# Reading a binder for a HEPN domain, mutation by mutation

The target is a HEPN domain-containing protein from Bacteria.

Target sequence: MNEDYGNDLSDYRLNKVKSLADEAKLLFDNRRYDGSVNRSYYAIFSAIRSLLSLLGLDSRKHSGVISYFDRYFVRSGIFDREFSSIAHNSFDVRQASDYQDFYVISEAQAQTQLEHCMKFISEAEEKRSLLLRGEIKLPNVE

Starting binder, a minibinder of 83 residues: SLMEEFLNQLKKLGIDDLDKYGEYAEKMKITEKEYKKILEVLNSMSEEKKQELIKKEGPVGFFFMIIDQAAEEVFEEEEKEEQ

A model of the two together, with the target as the first chain:
Amino acid sequence: MNEDYGNDLSDYRLNKVKSLADEAKLLFDNRRYDGSVNRSYYAIFSAIRSLLSLLGLDSRKHSGVISYFDRYFVRSGIFDREFSSIAHNSFDVRQASDYQDFYVISEAQAQTQLEHCMKFISEAEEKRSLLLRGEIKLPNVE
Amino acid sequence: SLMEEFLNQLKKLGIDDLDKYGEYAEKMKITEKEYKKILEVLNSMSEEKKQELIKKEGPVGFFFMIIDQAAEEVFEEEEKEEQ
């Protein structure tokens, strides 16, 4: 019963990741770099929330979502530290793009964010699959 | 209650198994502000659009999609408060 909820929510959010990543690529290919980094961030964000739903965790704050990822998926060793850096950098770039006057996203920055996004969601999808099959143990929530 | 009103709208759209969706809504800890936004989102769409989304996404997908859209609107408001 609780497993059905967490799995259903996780599946929904993972499908959203794929849509967001496709949008990020499309926007990048059309030189819409601000939009591309926005979609890249939200793909990463949704991938993290897909993983957290397996633990019954959520947060109303973006920073809280990323903090839970670090605590339960990076500190545990399920994800390498590189993925914490990707998540935090993606959040920072999106925040700068959305809220700082005169901030301009270059093609190179958008390409880096898209590449990081693709790497992150690929790892998240793989690790989620392993967790669901029981091949790696779900982190304990205190 | 606003949760009952949300579930009634799902029923009218042909989505059954309302005990399941009631449990899901409780587990998501949806606030009163979020429920009001959920109902606004549902009321903003034509019947044809809602049925199209249910056919495309399935009833579970539609349920989460509506909640996510409402939560994003509330989320943006709360994110501004953190700035």

All the structures here, and every gain, loss or tie described, are computed estimates, not measurements.

## Round 1: E23Y

E23Y, on the binder's helix 2, is predicted to be harmless: the mutant ranks about level with the starting design. E23 has no steady contact with the target. Y23 does reach one residue, the target's N2, but the binder's K27 loses its own packing against N2 at the same time. One contact replaces another, which may be why the tyrosine brings no clear benefit. The starting design remains the running best, with E23 in place.

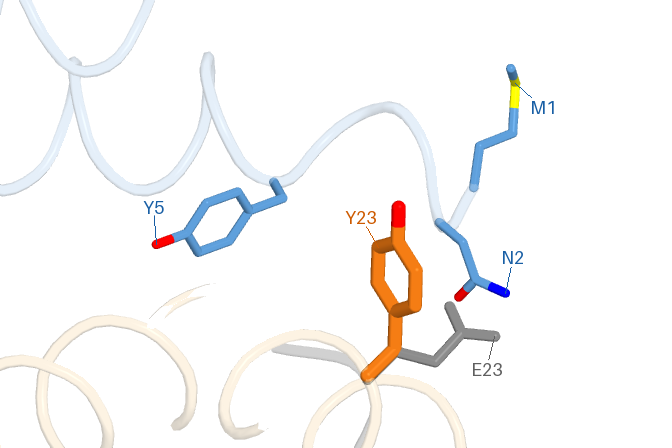
Close-up of E23Y, with the old side chain in gray, the new one in orange and the target's M1, N2 and Y5 in blue. Only one of the repeated predictions is pictured each time, with dashes for its possible hydrogen bonds; a bond that most other predictions lack is treated as absent in the text.

## Round 2: F75E

Swapping F75 for glutamate, on the binder's helix 5, is predicted to improve binding. F75 packs against the target's H62, while E75 only grazes it, so the contact at this position actually shrinks. The contacts alone therefore don't explain the gain. One plausible reason is charge: the target's neighboring R60 and K61 are positive, and a glutamate suits such surroundings better than a phenylalanine does. F75E is carried forward, and the design that holds it becomes the running best.

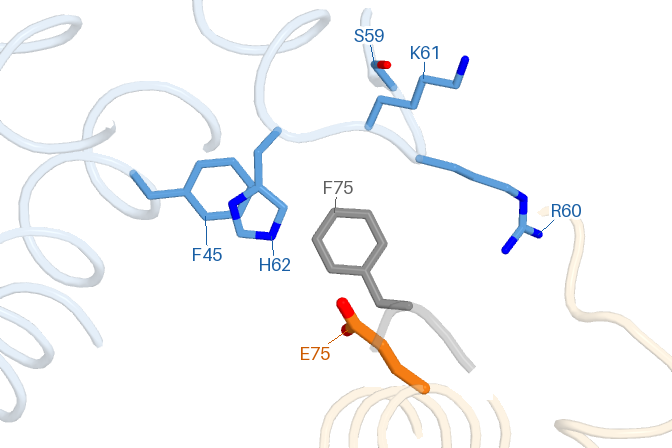
Close-up of F75E, with the target's F45, S59, R60, K61 and H62.

## Round 3: K27F

K27F, on helix 2, ranks lower than the running best. K27 packs on the target's N2 and Y5 and hydrogen-bonds to N2. F27 still packs on both and adds G6, but it cannot make the hydrogen bond.

The surroundings change too. E23 picks up a hydrogen bond and packing with Y5, and M28 moves onto L9 but leaves Y5. V60 loses D8, and F64 loses Y5. The new ring may cost more by disturbing its neighbors than it earns itself. K27 is kept for now.

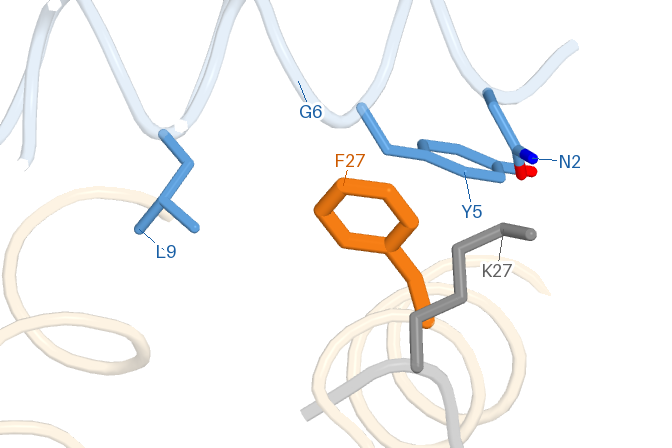
Close-up of K27F, with the target's N2, Y5, G6 and L9.

## Round 4: F64H

F64H, on helix 5, is predicted to impair binding severely. In the running best, F64 packs on four target residues: Y5, D8, L9 and Y12. H64 keeps three of them and gains a hydrogen bond to Y5, but it loses D8.

The whole pose also shifts. Y24 gives up its packing and hydrogen bond with D8, finding M1 and D58 instead, and K27 loses its hydrogen bond to N2. Histidine is aromatic but more polar than phenylalanine, so it is probably less at home against a residue like L9. F64 stays.

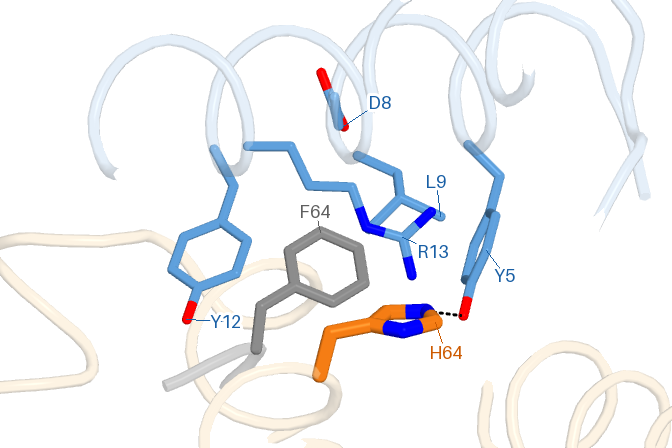
Close-up of F64H, with the target's Y5, D8, L9, Y12 and R13.

## Round 5: E34K

Reversing the charge at E34, on helix 3, makes little difference: E34K ranks about the same as the running best. This is surprising, because E34 forms a salt bridge with the target's R60, and K34 has no steady contact at all. The backbone hydrogen bond from K29 to R60 disappears as well. Two positive charges should not attract each other, yet the predicted cost is negligible, which suggests that this salt bridge contributes little. The running best is unchanged and retains E34.

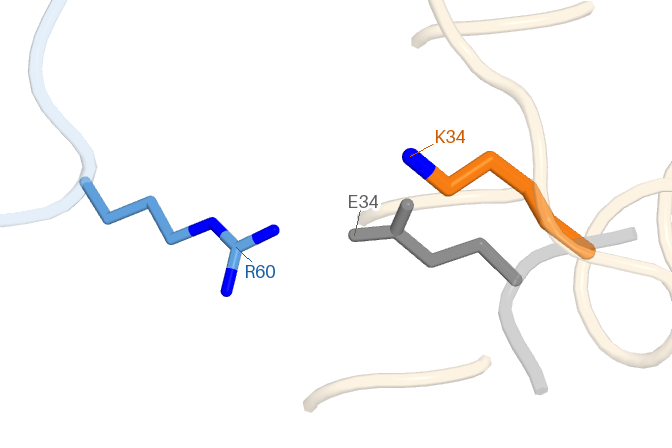
Close-up of E34K, with the target's R60.

## Round 6: T31N/F64R

T31N/F64R is far less likely to bind, by the model. T31 sits in a loop and makes only slight contact with R60, whereas F64 is the helix 5 residue that packs on Y5, D8, L9 and Y12. The model cannot place the double mutant reliably, so there are no new contacts to interpret. A charged arginine is an unlikely replacement for a greasy ring beside L9, but the two mutations arrive together and the blame can't be divided with certainty. Neither is kept.

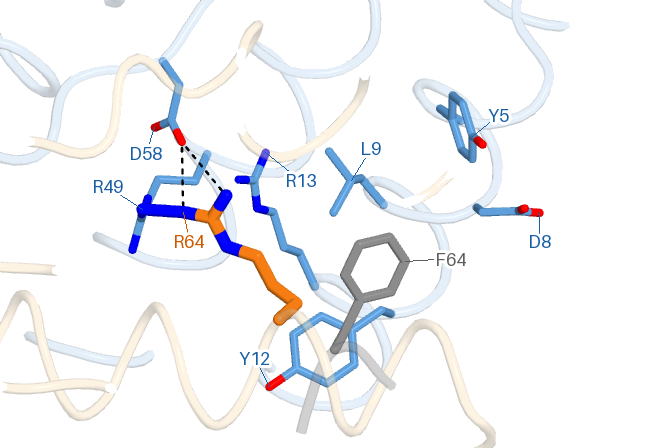
Close-up of F64R, with the target's Y5, D8, L9, Y12, R13, R49 and D58.

## Round 7: Y24F/F64I

Y24F/F64I is predicted to be very harmful. Y24, on helix 2, packs on the target's Y5 and D8 and hydrogen-bonds to D8; F64 covers Y5, D8, L9 and Y12. The first mutation removes a hydroxyl group, and the second replaces an aromatic ring with a smaller, branched side chain. Again the model gives no trustworthy pose, and this round can't show which change matters more. Both original residues return.

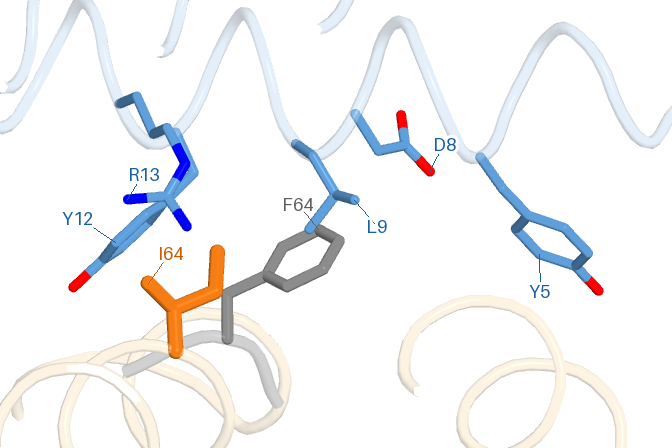
Close-up of F64I, with the target's Y5, D8, L9, Y12 and R13.

## Round 8: F64I

On its own, F64I still ranks far below the running best. I64 continues to pack on D8, L9 and Y12, but contact with Y5 is gone. Isoleucine is just as greasy as phenylalanine, so the likely shortfall is in size and aromatic character.

There are knock-on changes. E23 gains a hydrogen bond to N2, and the backbone of M28 gains hydrogen bonds to Y5 and R60. Against that, K27 loses its hydrogen bond to N2, and D68 loses both its packing and its hydrogen bond with Y12. This result also shows that F64I alone is enough for a large predicted loss, whatever Y24F added in the previous round. F64 is retained.

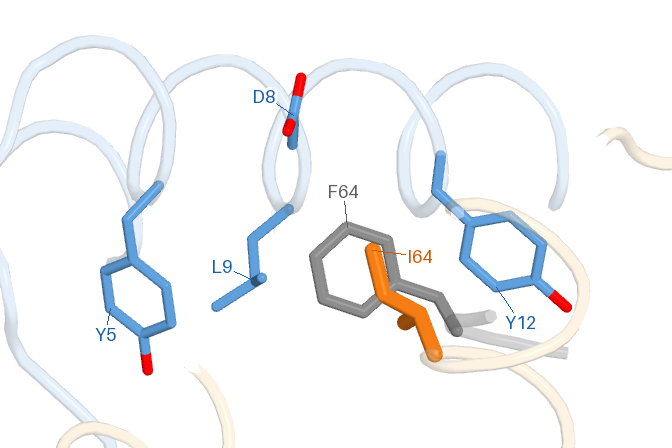
Close-up of F64I, with the target's Y5, D8, L9 and Y12.

## Round 9: V60A/F64L

V60A/F64L is predicted to diminish binding greatly. Both residues are on helix 5: V60 packs on the target's D8, one of the four residues F64 also touches. Each mutation trims a hydrophobic side chain, so the pair probably fills less space against the target. No dependable pose emerges to confirm that, and the share owed to each mutation stays unknown. The running best keeps V60 and F64.

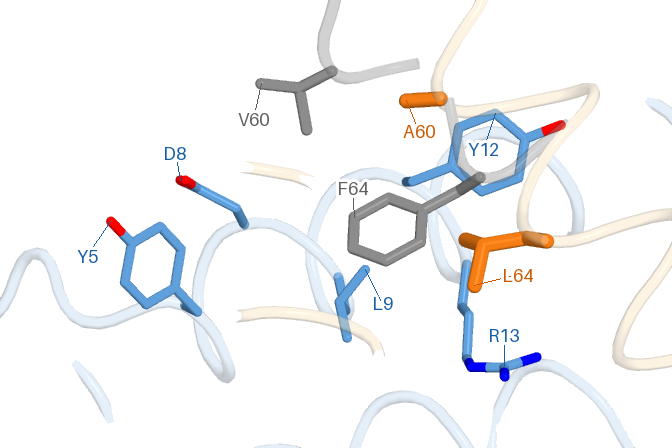
Close-up of F64L and V60A, with the target's Y5, D8, L9, Y12 and R13.

## Round 10: E34L/F64M

E34L/F64M falls far below the running best in the predicted ranking. E34L removes the salt bridge with R60, and F64M exchanges the ring for a flexible, unbranched chain. The model does not settle on a credible pose. Since E34K was nearly neutral, suspicion leans toward F64M, but leucine at position 34 was never tried alone and could bring a problem of its own. Neither mutation is adopted.

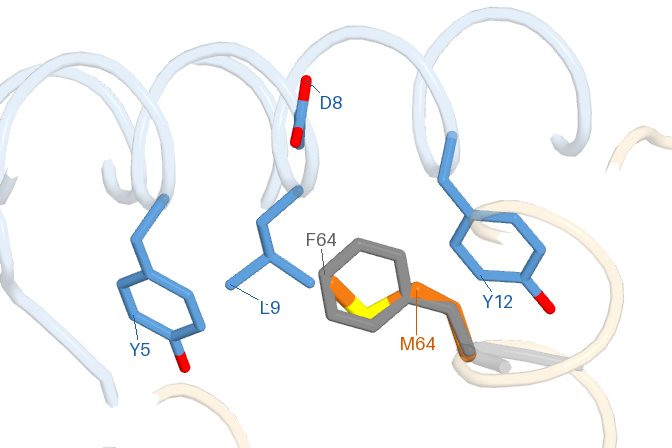
Close-up of F64M, with the target's Y5, D8, L9 and Y12.

## Round 11: Y24F

Y24F, now tested alone, is predicted to weaken binding badly. The mutation takes away a single hydroxyl group. F24 still packs on Y5 but loses both its packing and its hydrogen bond with D8, so the simplest inference is that the acidic D8 needs a polar partner here.

Other contacts are reshuffled. The backbone of M28 gains a hydrogen bond to R60, E34 packs on R60, and D68 trades its salt bridge with K16 for one with R13. K27 loses its hydrogen bond to N2, and D68 loses the one to Y12. These gains don't rescue the predicted ranking, and Y24 remains.

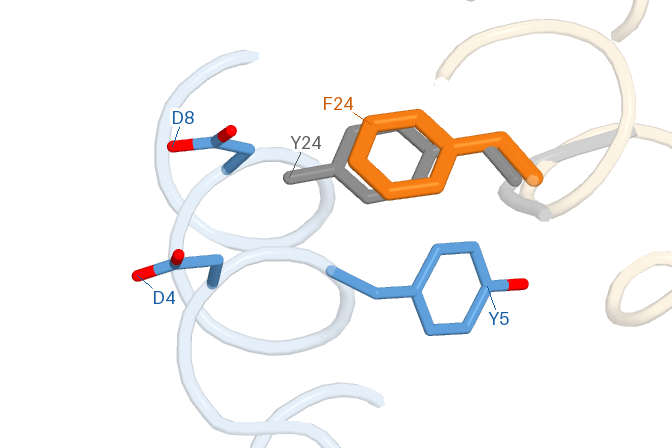
Close-up of Y24F, with the target's D4, Y5 and D8.

## Round 12: Y24A/F64L

Y24A/F64L is far less likely to bind than the running best, by the model. Alanine removes the whole ring of Y24 as well as its hydroxyl, and leucine takes the place of the ring at F64. Two aromatic side chains that both touch Y5 and D8 are lost at once, which plausibly leaves the interface poorly filled. There is no reliable pose to inspect, and the two effects can't be separated. The running best is unaltered.

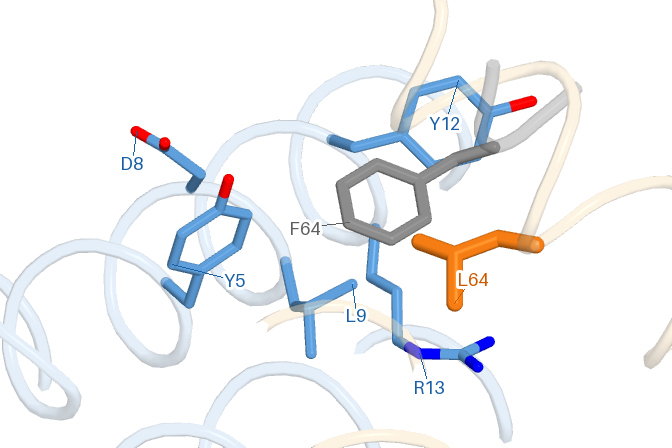
Close-up of F64L, with the target's Y5, D8, L9, Y12 and R13.

## Round 13: D68E/A71L

D68E/A71L is predicted to boost binding. Both positions are on helix 5. D68 packs on and hydrogen-bonds to Y12 and forms a salt bridge with K16. E68 gives up that hydrogen bond, but packs on Y12 and R13 and forms salt bridges with R13, K16 and R49. Glutamate has the same charge as aspartate on a longer side chain, which may help it serve several basic residues.

A71 has no steady contact, while L71 packs on R60. Elsewhere, the backbone of M28 gains a hydrogen bond to R60, and E78 gains a salt bridge with K61. The pair was tested only together, so the credit is shared. Both mutations join F75E in the new running best.

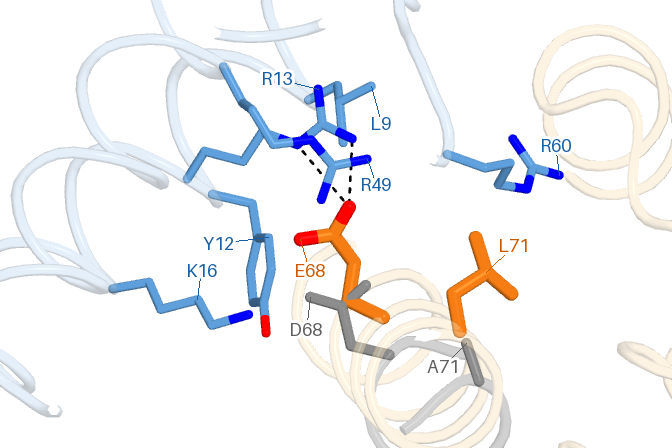
Close-up of D68E and A71L, with the target's L9, Y12, R13, K16, R49 and R60.

## Round 14: I30D/G61M

I30D/G61M is predicted to be severely harmful. I30, in a loop, lightly brushes R60; G61, on helix 5, does the same to Y12. Aspartate near an arginine looks reasonable on charge alone. Methionine in place of glycine adds a good deal of bulk close to the target, and that may be the larger problem. Without a confident placement or separate tests, this is only a guess. I30 and G61 are both restored.

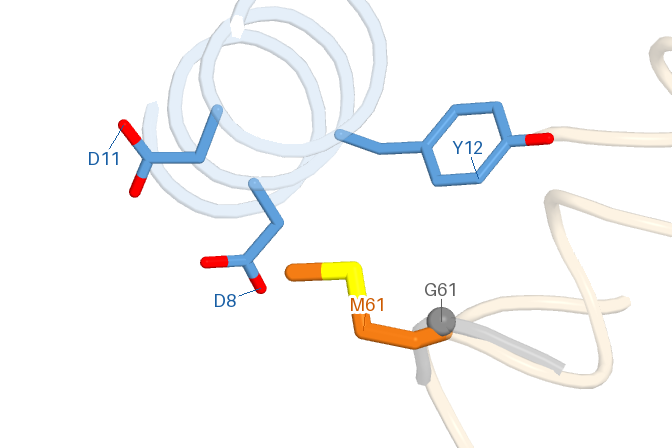
Close-up of G61M, with the target's D8, D11 and Y12.

## Round 15: K27Q/E68M

K27Q/E68M ranks far lower than the running best. Q27 keeps packing on Y5 and hydrogen-bonds to N2, so helix 2 changes modestly. At position 68 the change is drastic: M68 still packs on Y12, but the salt bridges with R13, K16 and R49 vanish.

Three more contacts go too: the M28 backbone hydrogen bond to R60, E75's packing on H62, and E78's salt bridge with K61. A neutral side chain amid three basic residues is a likely liability, though K27Q may also contribute. K27 and E68 are kept.

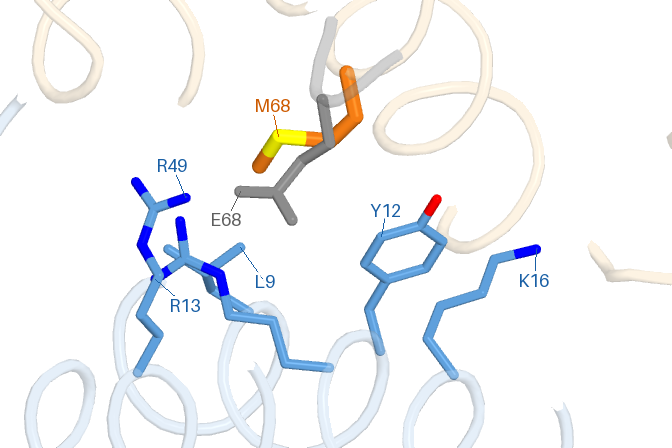
Close-up of E68M, with the target's L9, Y12, R13, K16 and R49.

## Round 16: L71R/E79V

L71R/E79V is predicted to impair binding. Both mutations, on helix 5, work against the target's positive charge. L71 packs on R60, whereas R71 places a like charge near it. E79 has a salt bridge with R94 and a hydrogen bond to Y99; V79 has no steady contact.

The M28 backbone hydrogen bond to R60 is also lost, as are E68's packing on R13 and its salt bridge with K16. Repulsion at one site and a missing acid at the other both fit the result, but their shares are unknown. L71 and E79 stay.

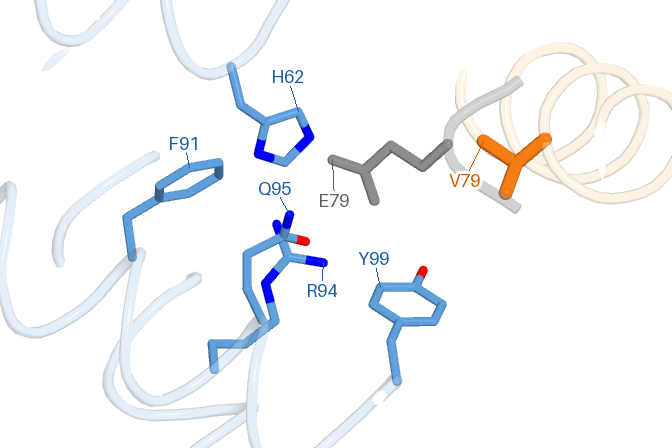
Close-up of E79V, with the target's H62, F91, R94, Q95 and Y99.

## Round 17: K27F/M45I

K27F/M45I is more likely to bind than the running best, by the model. K27F was predicted to be harmful in Round 3, so the context deserves attention. Here F27 packs on N2 and Y5, just as K27 does, and the disturbance among its neighbors seen earlier does not appear. M45, in a loop, has no steady contact with the target, and neither does I45.

The contacts don't explain the improvement. It could come from M45I, from the altered background that now includes E68 and L71, or from a combination. Both mutations are carried forward into the new running best.

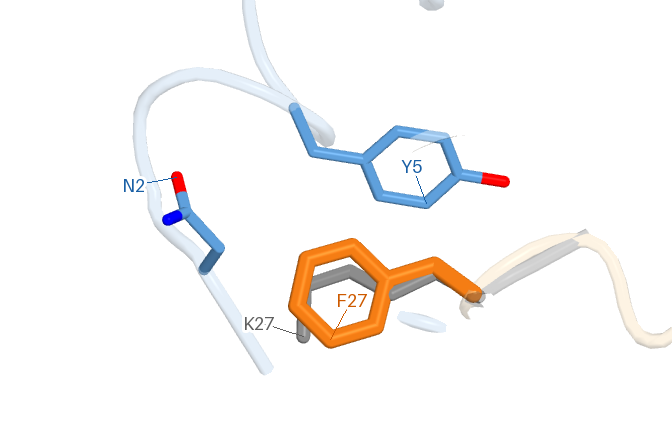
Close-up of K27F, with the target's N2 and Y5.

## Round 18: E75F

E75F, which restores the original phenylalanine, ranks lower than the running best. In the current design, E75 packs on K61 and H62 and forms a salt bridge with K61. F75 touches far more: F45, R49, S59, R60, K61, H62 and V65.

But the pose shifts to allow this. E23 gains packing and a hydrogen bond with Y5, and F27 reaches G6, while M28 and F64 lose Y5 and V60 loses D8. More contact at one position does not guarantee a better predicted complex; here the lost salt bridge and the disturbed core may outweigh it. E75 is retained.

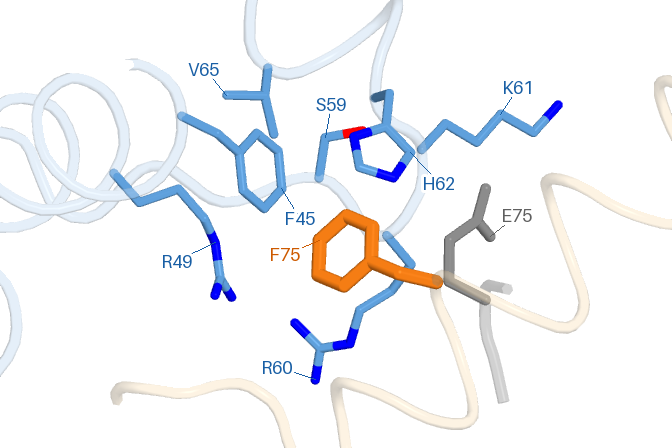
Close-up of E75F, with the target's F45, R49, S59, R60, K61, H62 and V65.

## Round 19: E34D/E72T

E34D/E72T is predicted to reduce binding drastically. D34 preserves the salt bridge with R60, so that contact survives. On helix 5, E72 packs on Y42 and hydrogen-bonds to Y42 and H62; T72, shorter and uncharged, merely skims K16 and Y42.

E23 now packs on Y5, and F27 spreads to G6 and L9. M28 loses Y5 and its backbone hydrogen bond to R60, and V60 loses D8. The missing reach and charge at position 72 are the likelier cause, though the pair was not split. Neither mutation is kept.

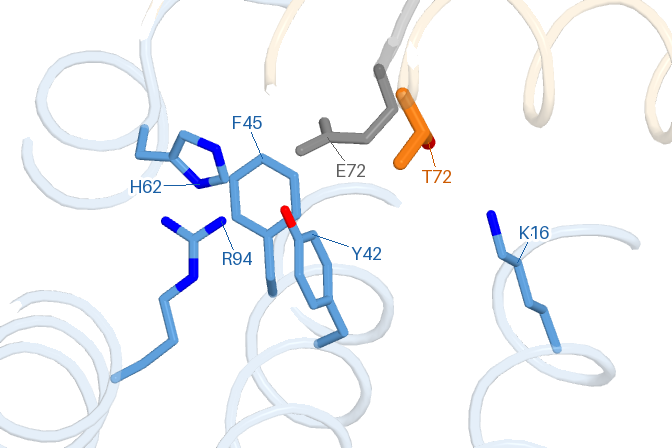
Close-up of E72T, with the target's K16, Y42, F45, H62 and R94.

## The overall best

The best design is the one from Round 17. It carries K27F, M45I, D68E, A71L and F75E, and is predicted to rank far above the starting design.

Final binder sequence: SLMEEFLNQLKKLGIDDLDKYGEYAEFMKITEKEYKKILEVLNSISEEKKQELIKKEGPVGFFFMIIEQALEEVEEEEEKEEQ

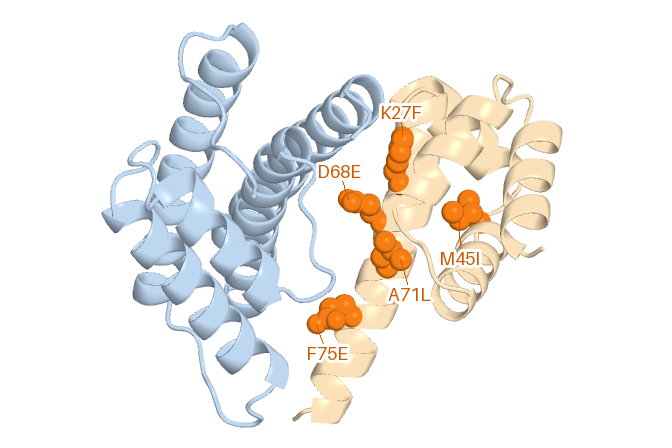
The whole final complex, with the target in pale blue, the binder in pale orange, and the side chains that differ from the start shown as orange spheres.

## What this target wants from a binder

The predictions favor a compact aromatic and hydrophobic core flanked by acidic side chains. At the core, position 64 calls for phenylalanine, which packs on the target's Y5, D8, L9 and Y12. Histidine and isoleucine each carry a large predicted cost alone; arginine, leucine and methionine appear only in pairs that also fare very badly. Position 24 favors tyrosine: it packs on Y5 and D8, and losing just its hydroxyl is predicted to be costly.

Along helix 5, the target's basic residues favor acids. E68 serves R13, K16 and R49, E75 pairs with K61, and E79 pairs with R94 while also contacting Y99. E72 reaches Y42 and H62. The evidence is clearest at position 75, where glutamate outranks phenylalanine in both directions; at 68, 72 and 79 every test included a second mutation. Nor is every salt bridge equally valuable, since E34K costs almost nothing despite losing its link to R60.

Position 27 depends on context: phenylalanine ranks lower in one background and higher, alongside M45I, in another. Leucine at 71 is promising but was never isolated.

What the predictions advise against is shrinking or polarizing the core, placing positive or neutral side chains where acids meet the basic patch, and judging a mutation by its own contacts alone. In Rounds 3, 18 and 19, M28 lets go of Y5 and V60 lets go of D8, and all three designs rank lower. Checking whether the neighbors hold their places is as useful as counting what the new side chain touches.